Mutating a minibinder against a GNAT acetyltransferase

Target, a GNAT family acetyltransferase from Weissella soli: MTTLIEQLDLGEHIELREMTPDQKIEVKVALMGAADYFNEFEGGVNLSDAAVTHLFANHLLGIYANGAIIGLVSLAEPTVSSWYIDTFFVIEQWREQKVATKVITALKNVGHDRAIEQLELQVIQPNVTAHMFLFKQGFKMQRVVPEWQNQAGEIYPLDIMALTIE

Starting binder: MSALDEFLERKNREAREAGDGFGRPVSRIRVSDDDPVSEEEVAEFLEGLREANAVLPPEQAEERLELYSEAFVEGMKL

Computed backbone of the complex, before any changes:
């Protein structure tokens, strides 16, 4: 059971909405908006129904601007007091406009009200832009997973990072 | 073993049992809202990275520090 976020207004016509499996096409649009990530680190974007179904294994939120999808964020629950961020994209047109910052702020506020103590993730180590953003939000390095292999056979270390809520 | 480690290992096992569709778990992140960073913030980040990279071969760890040092300098808009 996921009793997480159904809908949340972030201001300036930006909102988070829970996505449902009947929105597969809209999810694929958002994934294409993140093709640069997949081309850089995973050998290309995967728009198969299986890839979309995998995203729905977690609590999947769409990021919307004026009713149009501009990104995704998905959460899993390793414990009752922690959230793991599995996916977090904002399409290029909407980057550098504080959208991702609004999302993290909202997760911290809702998480606080629900006794979540940590936001956790593991990010590909050469993913520089993600690291710079996460550090500015207060995520701290915890440890390194030395080897993770993508579907194209490339090997990367992963950085485990965490943000303590309060 | 932390609760996060147990969670990630369970997800890895589930992916193997379901086939090779998605491989091992990783956070897939592409966002940016960069603000300028101070020299103190850069030093703090690089120190944390150096400590965490201790499990990597020294040459690889040095390459990673250089990558992030250069990225932060460019972000400071010198």

All structures and effects described here are computed predictions, and none has been checked by experiment.

1. Problem: What does R30->F/P36->Q do to the starting binder? Solution: The variant is expected to be a weaker binder. On the binder's strand, R30 forms salt bridges with target D36 and E40. F30 keeps the backbone pairing with target F88 and V90 but loses both bridges, and a nonpolar ring probably suits these acids poorly. Loop residue Q36 adds a backbone hydrogen bond to target K136.

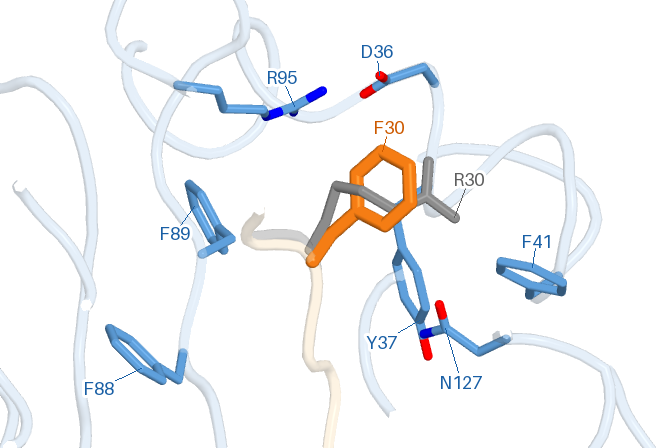
R30->F near target D36, Y37 and R95, with the old side chain gray, the new one orange and target residues blue. Dashes in these pictures mark polar contacts in a single prediction; the description keeps to bonds found in a majority of the models.

2. Problem: How do the loop mutations G21->Q/V31->Y/L56->Y fare? Solution: They are computed to be strongly unfavorable. V31 nestles among target F88, F89, V90, A100 and F133, while Y31 retains only A100 and F133, suggesting a pocket too tight for tyrosine. Q21 swaps a hydrogen bond with target Q151 for one with N46, and Y56 moves from target P157 to V144, so either could contribute.

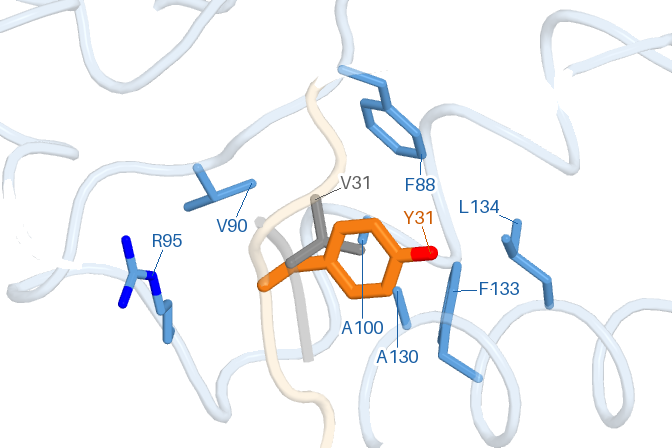
V31->Y among target F88, V90, A100 and F133.

3. Problem: What follows from L4->W/R30->V/F45->K? Solution: A much weaker binder is expected. It cannot be placed reliably, so only the old contacts offer clues. Tryptophan adds bulk where the first helix meets target P78 and Y84, valine cannot replace R30's salt bridges, and lysine puts a charge where the second helix rests against target H131 and F135.

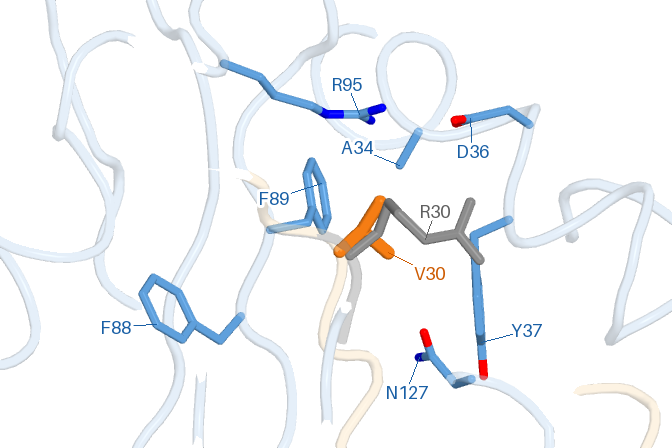
R30->V with target D36, Y37 and R95.

4. Problem: What about P25->H/R28->F, in a loop and the following strand? Solution: This pair is computed to be unfavorable. R28 lies along target Y37, F38 and F89 and forms a salt bridge with E42. F28 keeps those aromatic neighbors but forfeits the bridge, which may matter more than the hydrogen bond H25 gains to target D86.

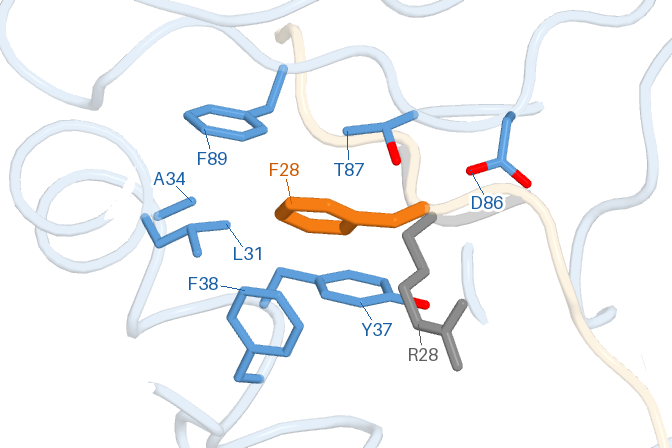
R28->F beside target Y37, F38 and F89.

5. Problem: How does D5->Q/R28->F compare? Solution: The variant is expected to bind far more weakly, and its placement is uncertain. Both mutations remove a charged partner: D5, in the first helix, pairs with target R143, as R28 does with target E42. Losing both salt bridges is a plausible cause.

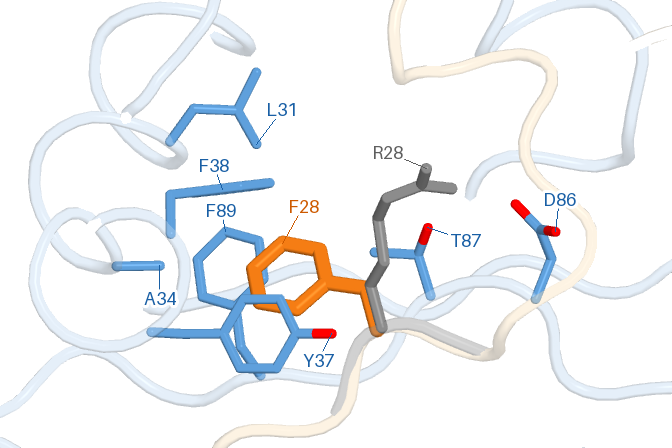
R28->F with target A34, Y37, F38 and T87.

6. Problem: What happens with larger loop residues, F22->W/L56->Y? Solution: Predicted binding is essentially unchanged, so the starting sequence remains the working design. F22 touches target A50, A51 and H54; W22 gives up A50 but spreads to L31, F38, N46 and L55. Y56 exchanges target P157 for V144 and P146. Covering more surface does not necessarily help.

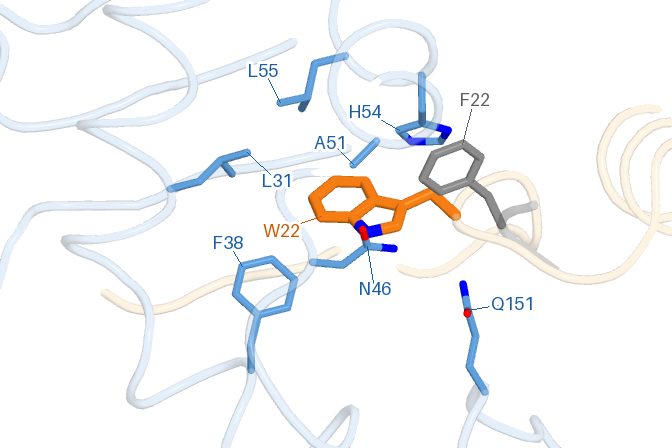
F22->W among target L31, F38, H54 and L55.

7. Problem: What is the effect of V31->R/A52->Y/L56->I? Solution: It is computed to be very unfavorable, with no dependable bound arrangement. Arginine would bring a long, charged side chain into V31's hydrophobic pocket, and tyrosine may crowd target M141 and R143, which A52 meets from the second helix. I56 is a milder change beside target P157, though none is tested alone.

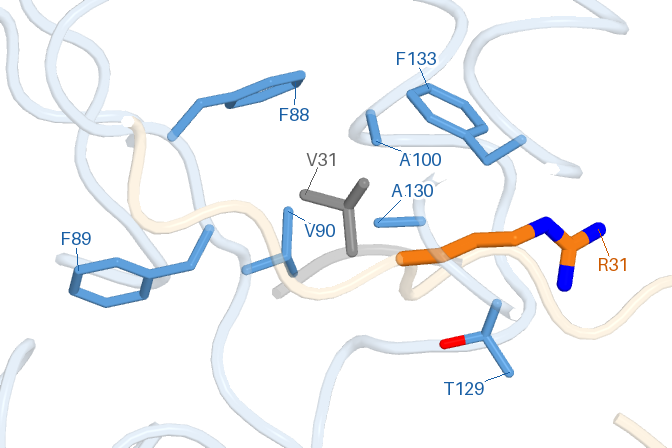
R31 replacing valine in V31->R, near target F88, V90 and F133.

8. Problem: Where does R24->K/R30->Q leave the binder? Solution: The pair is computed to be roughly neutral and is not kept. Loop residue K24 preserves arginine's contacts with target W148. Q30 loses the salt bridges but hydrogen-bonds to target D36 and still lies against Y37 and R95. A long polar side chain may therefore suffice here, even without a charge.

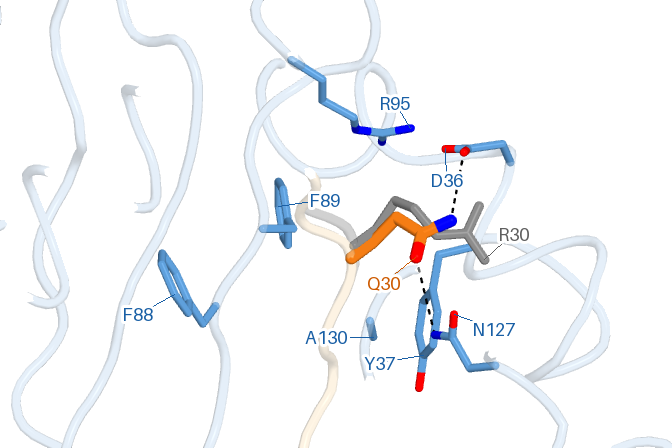
R30->Q beside target D36, Y37 and R95.

9. Problem: How does F22->N/L67->F/Y68->F perform? Solution: The variant is expected to be a stronger binder and becomes the working design. In the third helix, F67 meets target Q125 and V128, where leucine met P126 and V128. F68 gives up tyrosine's hydrogen bonds to target Q125 and H131 but stays against both. Loop residue N22 leaves the target patch around A51 and only grazes Q151. Better aromatic packing may explain the gain, but the credit cannot be divided.

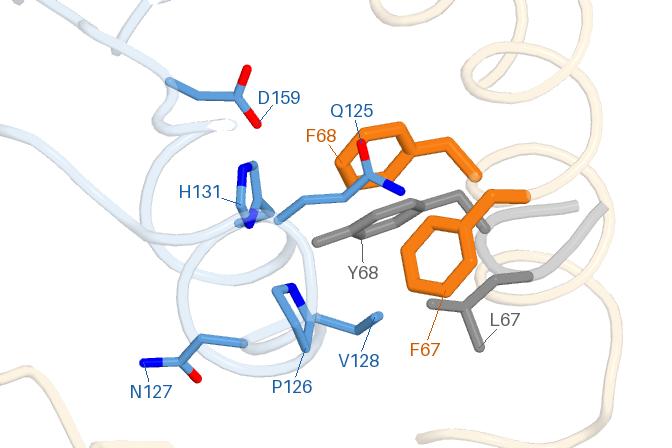
L67->F and Y68->F near target Q125, V128 and H131.

10. Problem: What does R30->T/F67->L do to the new working design? Solution: Binding is expected to be much weaker. T30 maintains the backbone pairing but loses the links to target D36 and E40, probably being too short to reach them. Binder I29 also loses contact with target F88. L67 touches target Q125 and V128 just as F67 does, so the contacts point more toward position 30.

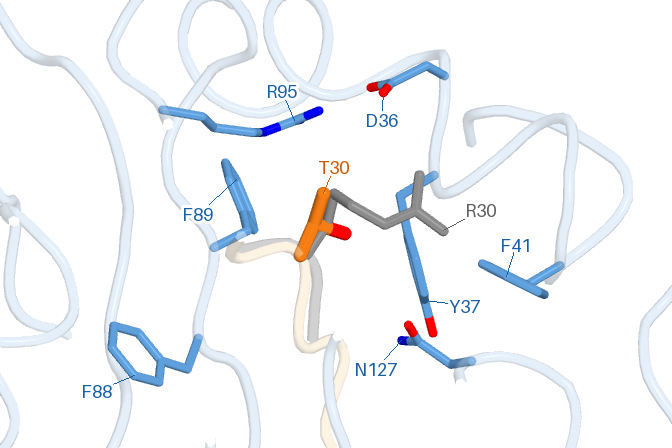
R30->T near target D36, Y37 and F89.

11. Problem: How does R24->V/F72->I turn out? Solution: The computed effect is negligible, and the working design stands. V24 rests against target W148, which R24 now only brushes. In the third helix, I72 keeps phenylalanine's contact with target M132 but loses V128. Both sites may be tolerant, or the changes may cancel.

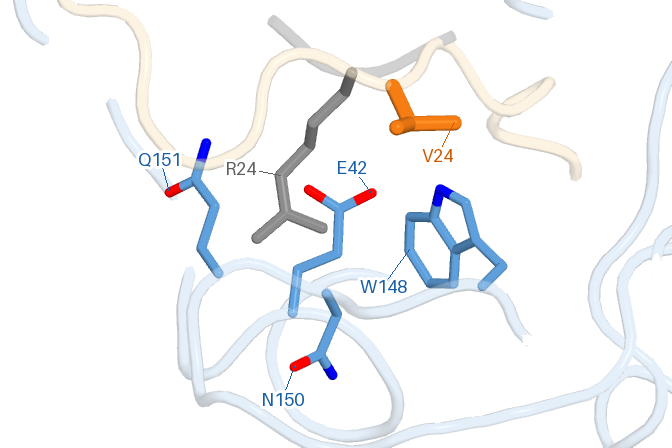
R24->V beside target W148.

12. Problem: What comes of the helix mutations L4->P/L49->V? Solution: They are computed to be favorable, and both join the working design. L4 touches target Y84, whereas P4 has no persistent partner. V49 settles against target M141, which L49 scarcely reaches, and binder F68 gains contact with it too. A snugger fit around this methionine could be responsible, although neither mutation is isolated.

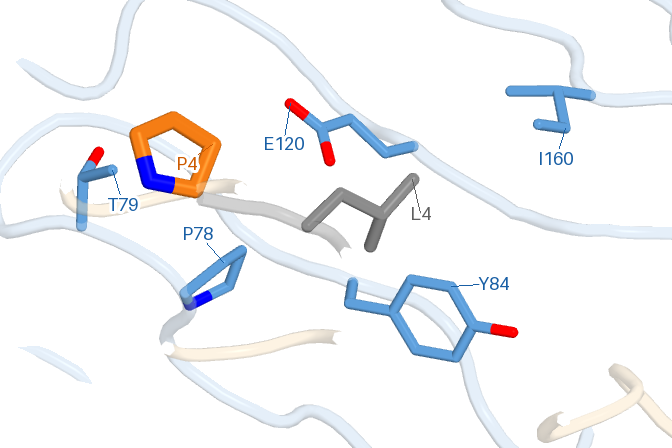
L4->P near target P78, Y84 and E120.

13. Problem: What does P25->Y/R30->D change? Solution: The result is expected to be a weaker binder. D30 gains a salt bridge with target R95, but places a negative charge beside D36 and loses the backbone pairing with V90. Y25 adds a hydrogen bond to target D86, while nearby binder S27 loses its backbone pairing with target Q122. Charge repulsion and a disturbed backbone may both count.

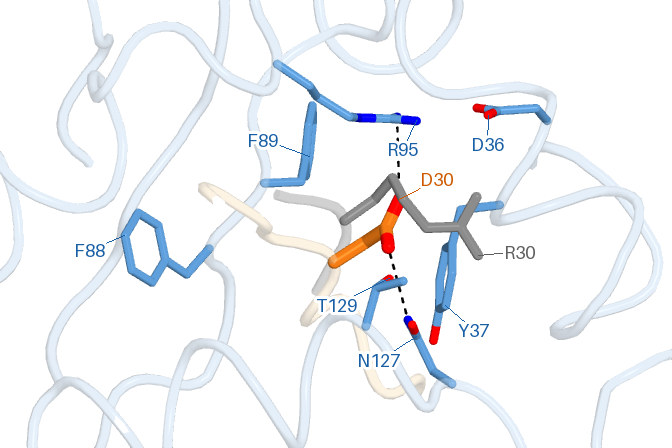
R30->D with target D36, Y37, R95 and N127.

14. Problem: How does the binder respond to I29->K/A52->G? Solution: The mutations are computed to be highly unfavorable, and the binder shifts on the target. Strand residue I29 sits against target F88 and A130; K29 loses both and makes only glancing contacts. G52 largely loses alanine's hold on target M141 and R143. Lysine probably suits the nonpolar site poorly, and glycine may loosen the second helix.

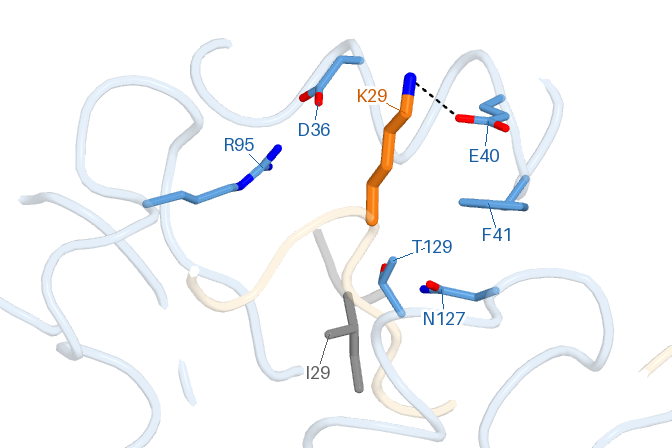
I29->K near target D36, R95 and N127, with the old binder laid onto the new pose.

15. Problem: What is the outcome of P4->L/P25->Y/R30->D? Solution: A weaker binder is again expected. L4 contacts target Y84 and E120, which proline does not, and Y25 hydrogen-bonds to target N58 and D86. Yet D30 still sits near the like-charged target D36, and binder S27 again loses its pairing with target Q122. Restoring leucine does not rescue the mutations of variant 13.

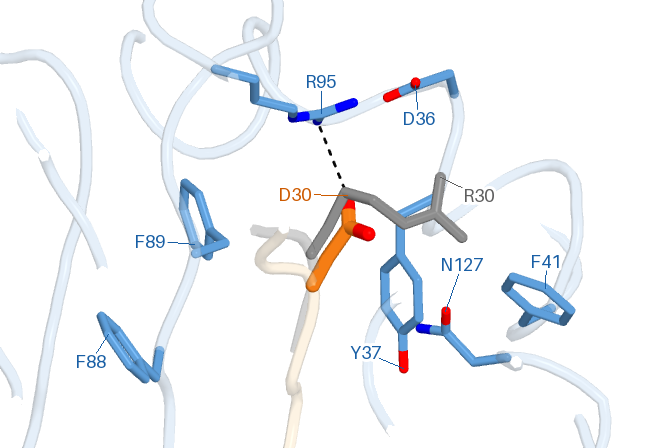
R30->D among target D36, Y37, F89 and R95.

The best design is variant 12, which carries L4->P/F22->N/L49->V/L67->F/Y68->F. It has a confidently modelled interface and is expected to be a much stronger binder than the start.

Final binder: MSAPDEFLERKNREAREAGDGNGRPVSRIRVSDDDPVSEEEVAEFLEGVREANAVLPPEQAEERLEFFSEAFVEGMKL

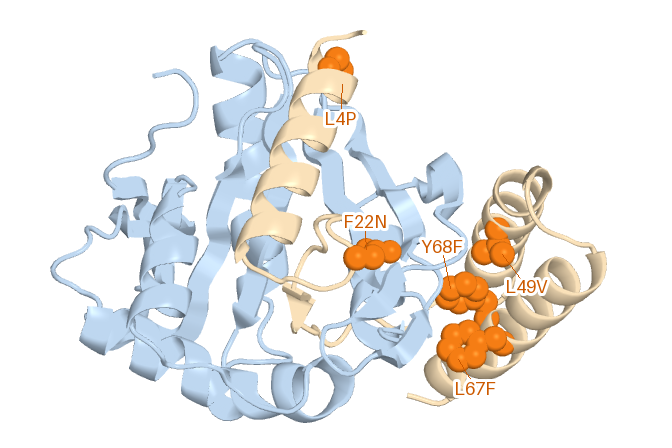
The final complex, with the target pale blue, the binder pale orange and side chains that differ from the start as orange spheres.

What does this target want? The predictions favor a binder strand that pairs its backbone with target D86, F88 and V90, with binder S27 pairing with target Q122 just before it. Along this stretch they favor R28 opposite target E42, hydrophobic I29 against target F88 and A130, and compact V31 in the pocket lined by target F88, V90, A100 and F133. Binder position 30 appears to need a long polar side chain that reaches target D36, either arginine or glutamine.

On the helices, the predictions favor modest nonpolar residues, binder V49 and A52, against target M141, and phenylalanines at 45, 67 and 68 over the target surface from Q125 to F135. Binder E41 and E44 complement target K136 and K140, while positions 22 and 24 seem permissive.

Since mutations always come in groups, the warnings are inferences. The predictions argue against lysine at binder position 29, bulk or charge at 31, phenylalanine at 28, short, acidic or aromatic residues at 30, and glycine or tyrosine at 52.